# Side-chain substitutions in a nanobody against an MSS4 homolog

The target is a homolog of the guanine nucleotide exchange factor MSS4 from Hymenoptera.

Target sequence: MSTNIIELKKDTEGKNKDKIYCSFCPSKMLNAGAARLINMDFALPYIHSKAEDKANQSETISAYWLIEDMYTFENIGVSHTVGNVKYLACADCERGPVGWHDLSTKKSYVASCRVKYE

Starting nanobody (VHH) sequence: EVQLVESGGGLVQPGGSLRLSCAASGFTVSESFMHWVRQAPGKGLEWIGRIRKDGRTNYAPSLKSLVTISRDNSKNTLYLQMNSLRAEDTATYYCVRGFFGNGPDPDSHWGQGTTVTVSS

Predicted starting complex, target first:
Amino acid sequence: MSTNIIELKKDTEGKNKDKIYCSFCPSKMLNAGAARLINMDFALPYIHSKAEDKANQSETISAYWLIEDMYTFENIGVSHTVGNVKYLACADCERGPVGWHDLSTKKSYVASCRVKYE
Amino acid sequence: EVQLVESGGGLVQPGGSLRLSCAASGFTVSESFMHWVRQAPGKGLEWIGRIRKDGRTNYAPSLKSLVTISRDNSKNTLYLQMNSLRAEDTATYYCVRGFFGNGPDPDSHWGQGTTVTVSS
Repeated sequence: MSTNIIELKKDTEGKNKDKIYCSFCPSKMLNAGAARLINMDFALPYIHSKAEDKANQSETISAYWLIEDMYTFENIGVSHTVGNVKYLACADCERGPVGWHDLSTKKSYVASCRVKYE
Repeated sequence: EVQLVESGGGLVQPGGSLRLSCAASGFTVSESFMHWVRQAPGKGLEWIGRIRKDGRTNYAPSLKSLVTISRDNSKNTLYLQMNSLRAEDTATYYCVRGFFGNGPDPDSHWGQGTTVTVSS
């Protein structure tokens, strides 16, 4: 599909139309209108099982929900920090990474393809 | 400006109970994760537990039966109730306004701490 399905998830101002939830548990991460869709390339590690042979694998994701203020999240946690980046996870089930946080700008990015919409 | 002021520490006998308070200003306690953390003399930081925006609490497994975190939104104050106190509970206790629900971050807002000493 050449159409970016994520375009159906944003309103006319580029903000999330739907509430954003963890893909693995009922935890709500963001209320509707809380984040803005942006296009940027960032390599995000795969959501790992505990299998050793999947360590250090990542994929480039190019559509992220931008959150400017961490207190906007209803639920978010950190899995680990690498350099200037904190990788984000669900604070309830601890699965992730669902996104990343830039320590220099204090902005947060949630991968559009790693969450559920409701 | 965000401020967190802990109080209620002091000397308590083993087996006793104590309630610590954390008065917050510059933000509303119900609008963030709030954590309690302690540091025993010569030891590292130990996470005690948290209260979330919706009021649900989580505790370190070793402390779950001994502590309760609550808040009074009308006073903008966070509480830590501690029961059955032991000598190993001697520590400085901090409240923390958390960005992350699964633990405090060094860049979070921390209070100055209140000291609890458990001795006979």

The site on the target runs from a helical segment, Met70 to Thr72, into a loop, Phe73 to Val78. Nearby lie Lys86, on a strand, and a loop spanning Ala89 to Glu94.

No experimental measurements are involved: all structures and effects on binding are computational predictions. Numbering is sequential along each chain and follows no antibody convention. Each trial makes substitutions in the best binder so far, the incumbent, and is compared with it.

## The CDR3 loop

In trial 1, the Phe100Trp variant is predicted to perform about as well as the incumbent. The original phenylalanine rests against target Met70, Gly77, Val78 and Lys86. The larger indole keeps these neighbors and also reaches Ile76, Leu88 and His101 of the target. Touching more surface brings no evident benefit here, and Phe100 stays.

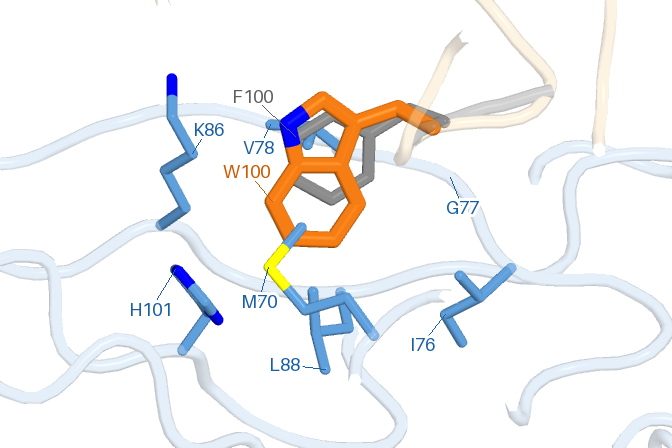
Phe100Trp is shown near target Met70, Val78 and Lys86, with the old side chain gray, the new one orange and target residues blue. Dashes in these pictures mark polar contacts in a single prediction; the text goes by what most predictions agree on, which may be fewer bonds.

When Asp107Trp+His109Trp is made in trial 2, predicted affinity slips. Binder Asp107 forms a salt bridge with target Lys106, while His109 only grazes target Tyr71. The variant cannot be placed reliably on the target. Either the lost charge or the added bulk could be responsible, and both substitutions are dropped.

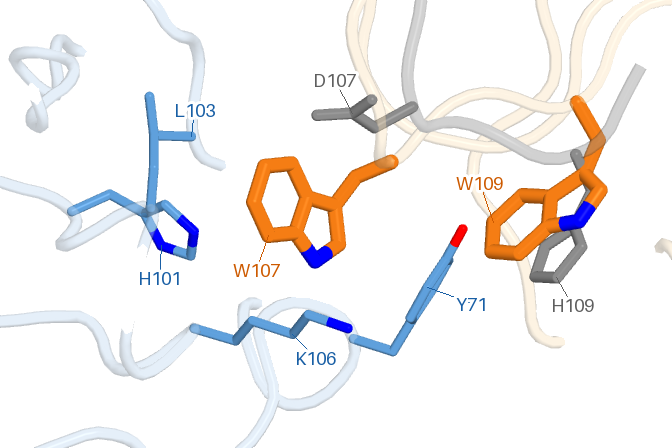
Asp107Trp+His109Trp is shown with target Tyr71, His101, Leu103 and Lys106.

## The basic residues of CDR2

For trial 3, the model estimates that Arg52His leaves binding essentially unchanged. Arginine pairs with target Asp92, whereas the shorter, mostly neutral histidine merely brushes Glu74, Asn75 and Asp92. Binder Arg56 also pairs with Asp92 in the incumbent, which may make the loss tolerable. Arg52 is retained.

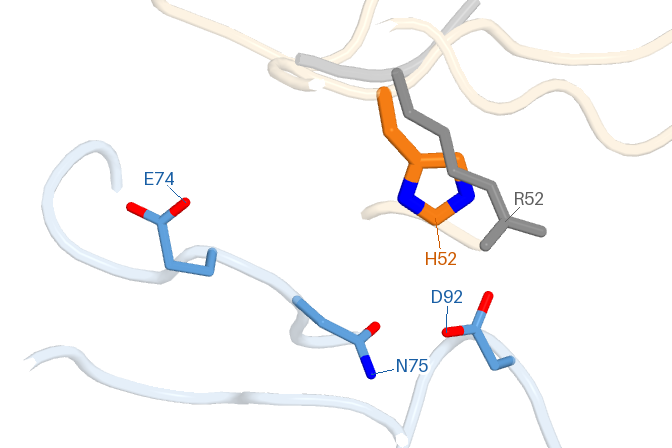
Arg52His is shown with target Glu74, Asn75 and Asp92.

For Lys53Leu, in trial 4, the computed verdict is strongly unfavorable. The lysine donates hydrogen bonds to the backbone of target Tyr71 and Phe73 and forms a salt bridge with Glu74. Leucine can do neither, a likely reason why no dependable complex emerges. Lys53 stays.

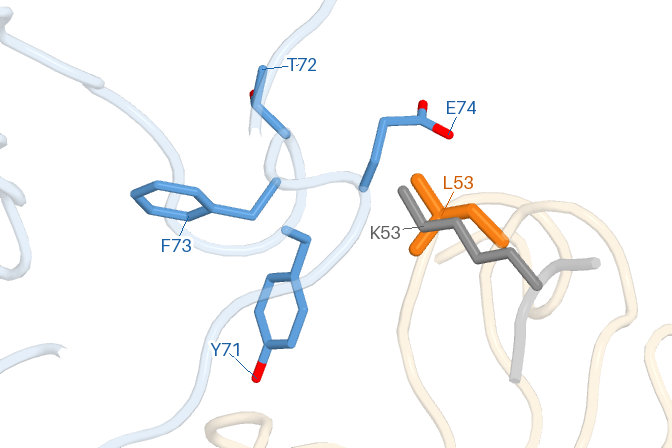
Lys53Leu is shown with target Tyr71, Thr72, Phe73 and Glu74.

## The base of CDR3

In trial 5, Arg97Glu+Asp107Thr amounts to a predicted loss for binding. Binder Arg97 lies against target Tyr71, and glutamate reverses its charge, while threonine removes the carboxylate that pairs with target Lys106. The variant's position on the target is uncertain and the two effects cannot be separated. Neither substitution is kept.

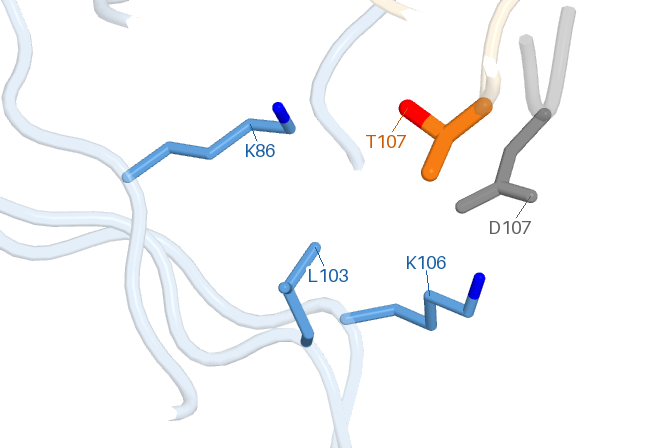
Asp107Thr is shown with target Lys86, Leu103 and Lys106.

In trial 6, the Arg97Val variant is predicted to perform worse than the incumbent and is discarded. A long arginine can lie along an aromatic ring such as that of target Tyr71, and a short, branched valine probably cannot replace it. The modelled complex is too uncertain to confirm this.

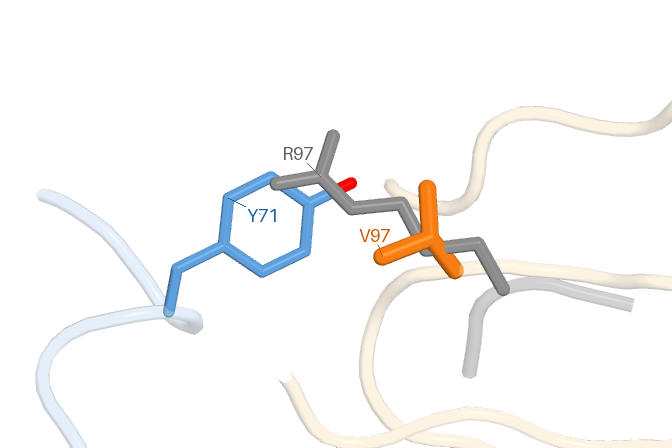
Arg97Val is shown beside target Tyr71.

## The middle of CDR3

When Phe99Tyr+Gly101Phe is made in trial 7, predicted affinity climbs steeply, and the variant becomes the incumbent. Binder Tyr99 keeps the phenylalanine's contacts with target Met70 and Tyr71 and adds Ile76. It also hydrogen bonds to the backbone of target Phe73, as its new hydroxyl allows, and pairs main chain to main chain with Val78.

Binder Gly101 offers only a backbone hydrogen bond with target Ile76. Phe101 trades this for packing against target Gly77, Val78, Ser79, Ala89, Cys90, Ala91 and Glu94, where the many small side chains plausibly leave room for a ring. Elsewhere, binder Phe33 and Arg52 gain contact with target Ala91, binder Asp107 settles against target Lys86, and binder Phe100 leaves target Gly77, Val78 and Lys86. The gain belongs to the pair, since neither substitution is made alone.

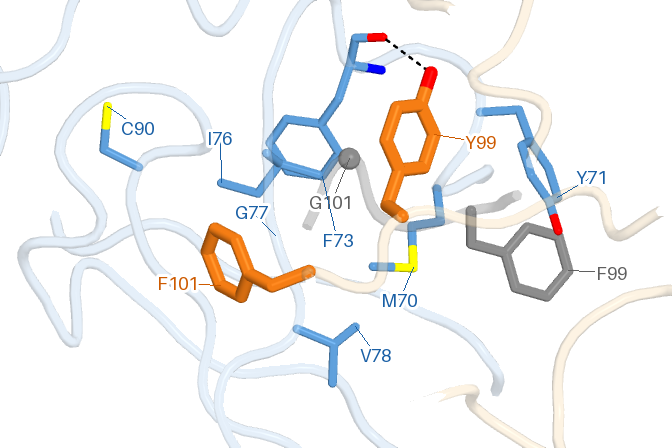
Phe99Tyr+Gly101Phe is shown with target Met70, Tyr71, Phe73, Ile76, Gly77, Val78 and Cys90.

For trial 8, the model estimates that Phe101Ile diminishes binding. Isoleucine keeps much of the packing and adds a backbone hydrogen bond with target Val78, but misses Ser79 and Cys90. Binder Arg52 and Tyr99 lose their bonds to target Ala91 and Phe73, respectively, although binder Arg50 and Asn102 gain bonds to the target backbone. A flat ring appears to fit better than a branched chain, and Phe101 stays.

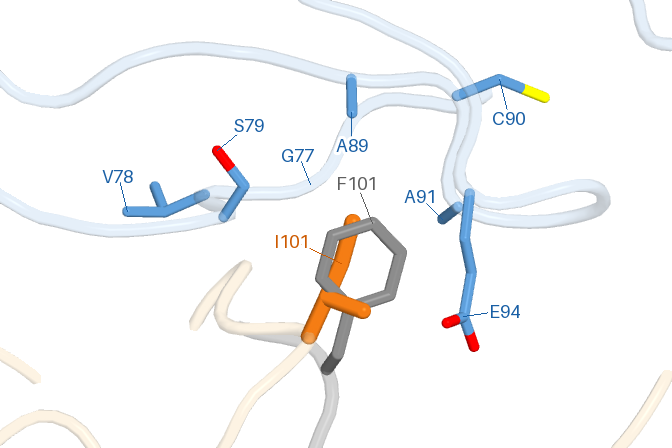
Phe101Ile is shown with target Gly77, Val78, Ser79, Ala89, Cys90, Ala91 and Glu94.

## Around target Tyr71, Glu74 and Lys86

For Lys53Gly+Asp105Leu, in trial 9, the computed verdict is strongly unfavorable. Glycine deletes the side chain that engages target Tyr71, Phe73 and Glu74, and leucine removes a CDR3 salt bridge to target Lys86. No reliable complex is obtained, and the pair is rejected. Trial 4 suggests that losing Lys53 could suffice, so the cost of Asp105Leu remains unknown.

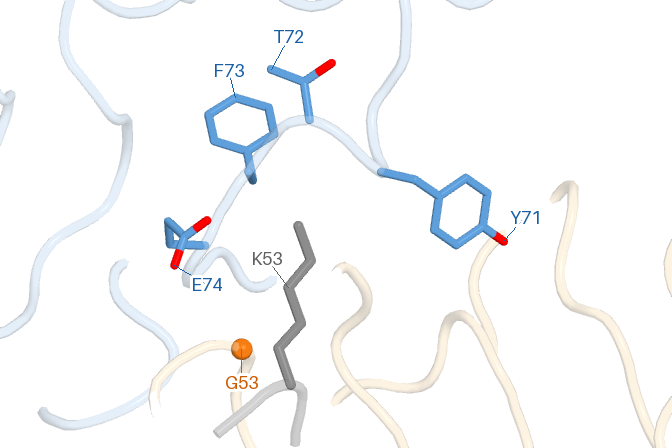
Lys53Gly is shown with target Tyr71, Thr72, Phe73 and Glu74.

In trial 10, Asp107Gln amounts to a large predicted loss. In this incumbent, binder Asp107 lies against target Lys86 and forms its salt bridge there. Glutamine is polar but longer and uncharged, and the variant finds no well-defined position. The negative charge probably matters, and Asp107 is kept.

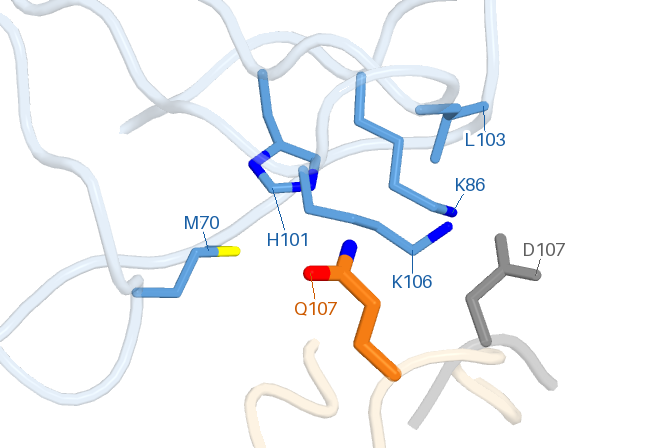
Asp107Gln is shown with target Met70, Lys86, His101, Leu103 and Lys106.

In trial 11, the Phe33Leu+Arg97Ser variant is predicted to perform far worse than the incumbent. Phe33, in CDR1, touches target Asn75 and Ala91. Binder Arg97 now hydrogen bonds to target Tyr71 through its own backbone, besides lying against it. Smaller side chains may weaken both patches, but the variant's placement is too doubtful to tell. Both substitutions are dropped.

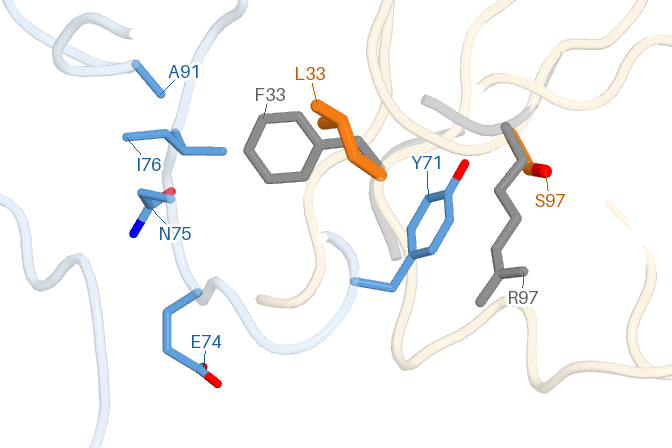
Phe33Leu+Arg97Ser is shown laid onto the earlier design's pose, with target Tyr71, Glu74, Asn75, Ile76 and Ala91.

## CDR2 and CDR1

When Asn58Asp is made in trial 12, predicted affinity climbs, and the variant becomes the incumbent. Neither residue at this CDR2 position touches the target consistently, and the only contact change is that binder Phe101 leaves target Ser79. The contacts do not explain the improvement.

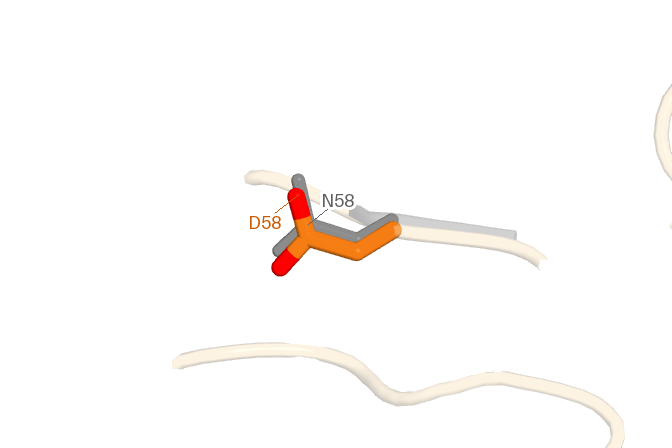
Asn58Asp is shown with no target residue close enough to be drawn.

For trial 13, the model estimates that Phe33Trp makes little difference to binding. Tryptophan preserves the packing against target Asn75 and Ala91 and adds a hydrogen bond to the backbone of Glu74. Meanwhile, binder Arg56 loses its hydrogen bond to target Asn75. The changes may offset each other, and Phe33 stays.

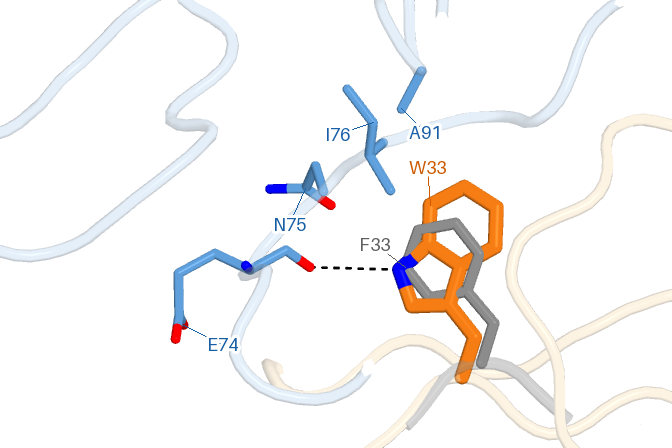
Phe33Trp is shown with target Glu74, Asn75, Ile76 and Ala91.

## Facing target Tyr71 and Ala91

For Arg97Tyr, in trial 14, the computed verdict is strongly unfavorable. Tyrosine keeps both the packing and the backbone hydrogen bond with target Tyr71. However, binder Ser32 loses contact with that residue, and binder Arg56 loses its bond to target Asn75. The ring may disturb its neighbors, or the missing charge may matter. Arg97 is retained.

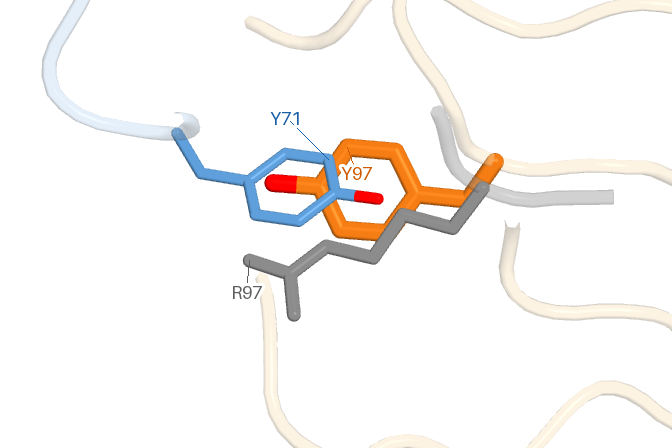
Arg97Tyr is shown beside target Tyr71.

In trial 15, Lys53Glu+Phe101Tyr amounts to a large predicted loss. Glutamate puts a negative charge where lysine pairs with target Glu74, and tyrosine adds a hydroxyl to the ring lying against target Val78 and Ala91. The complex cannot be modelled with confidence, and the pair is rejected. Losing the lysine is a plausible cause, given trials 4 and 9, so Tyr101 cannot be judged separately.

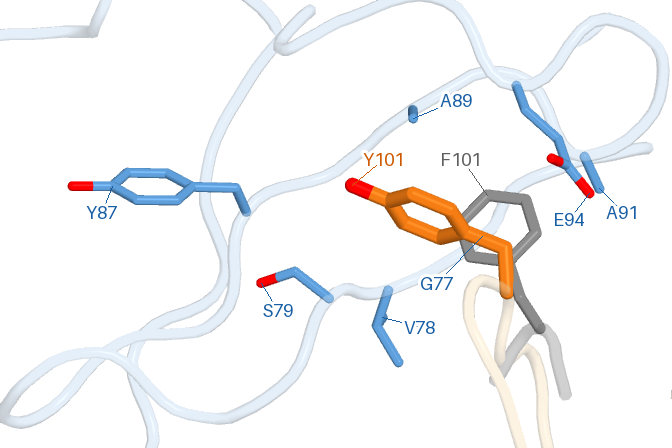
Phe101Tyr is shown with target Gly77, Val78, Ser79, Tyr87, Ala89, Ala91 and Glu94.

In trial 16, the Arg52Lys+Arg97Ile variant is predicted to perform far worse than the incumbent and is discarded. Lysine preserves the salt bridge with target Asp92 but loses the hydrogen bond to Ala91, which binder Arg50 takes up. Isoleucine still touches target Tyr71, without the backbone bond. Binder Tyr99 also loses its bond to target Phe73, and binder Asp107 its packing against target Lys86. Earlier results cast suspicion on Arg97Ile, though neither substitution is isolated.

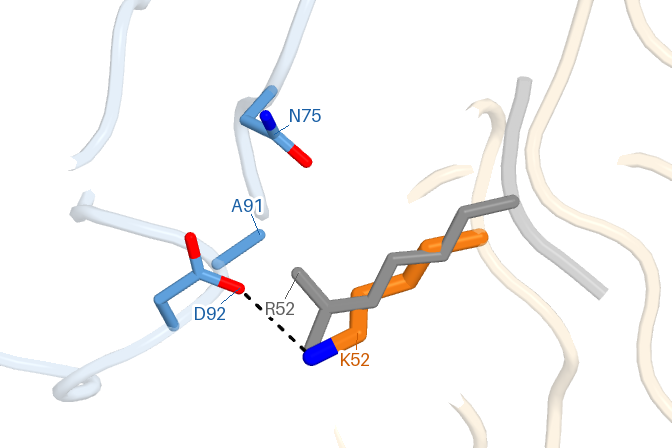
Arg52Lys is shown with target Asn75, Ala91 and Asp92.

When Arg97Phe is made in trial 17, predicted affinity slips. Phenylalanine lies against target Tyr71 but lacks the backbone hydrogen bond. Binder Phe27 now touches Tyr71 while binder Ser32 and Tyr99 cease to. Tyr99 gains packing against target Val78, and binder Phe33 leaves target Asn75. As with tyrosine, a ring here seems to unsettle the surrounding contacts, and Arg97 stays.

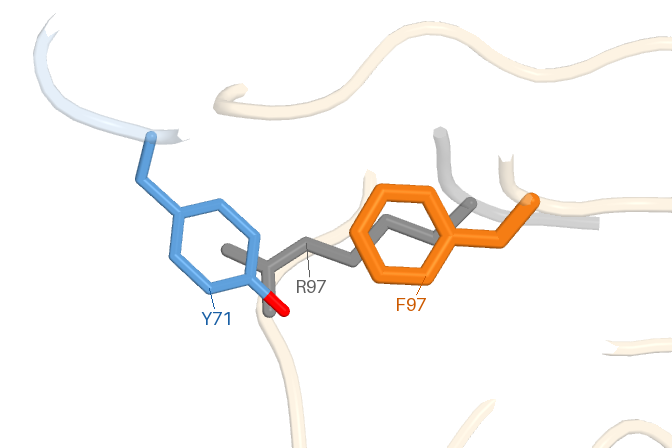
Arg97Phe is shown beside target Tyr71.

## The interface as a whole

The best design is the incumbent from trial 12, which carries Asn58Asp+Phe99Tyr+Gly101Phe. It is predicted to bind far better than the starting nanobody, and its interface is modelled with confidence.

Final sequence: EVQLVESGGGLVQPGGSLRLSCAASGFTVSESFMHWVRQAPGKGLEWIGRIRKDGRTDYAPSLKSLVTISRDNSKNTLYLQMNSLRAEDTATYYCVRGYFFNGPDPDSHWGQGTTVTVSS

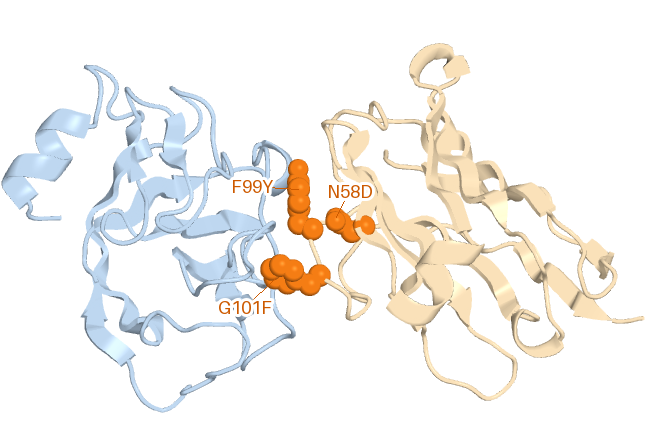
The final complex is shown with the target pale blue, the binder pale orange and the side chains that differ from the start as orange spheres.

The predictions favor an aromatic center in CDR3. Binder Tyr99 covers target Met70, Tyr71 and Ile76 while hydrogen bonding to the target backbone. Binder Phe101 spans the target loops bearing Val78 and Ala91, where isoleucine serves less well.

Around this center, they favor charged side chains: binder Lys53 for target Glu74 and the adjacent backbone, binder Asp107 for target Lys86, and binder Arg97 against target Tyr71. Binder Asp105 also pairs with target Lys86, and binder Arg52 and Arg56 with target Asp92, although none of these is shown to be essential. Aspartate is preferred to asparagine at binder position 58, for reasons that remain unclear.

The changes to avoid in the binder are removing the charge of Lys53 or Asp107 and exchanging Arg97 for a branched or aromatic side chain, even one that still touches the target. Enlarging Phe33 or Phe100 to tryptophan adds contacts without any clear predicted gain.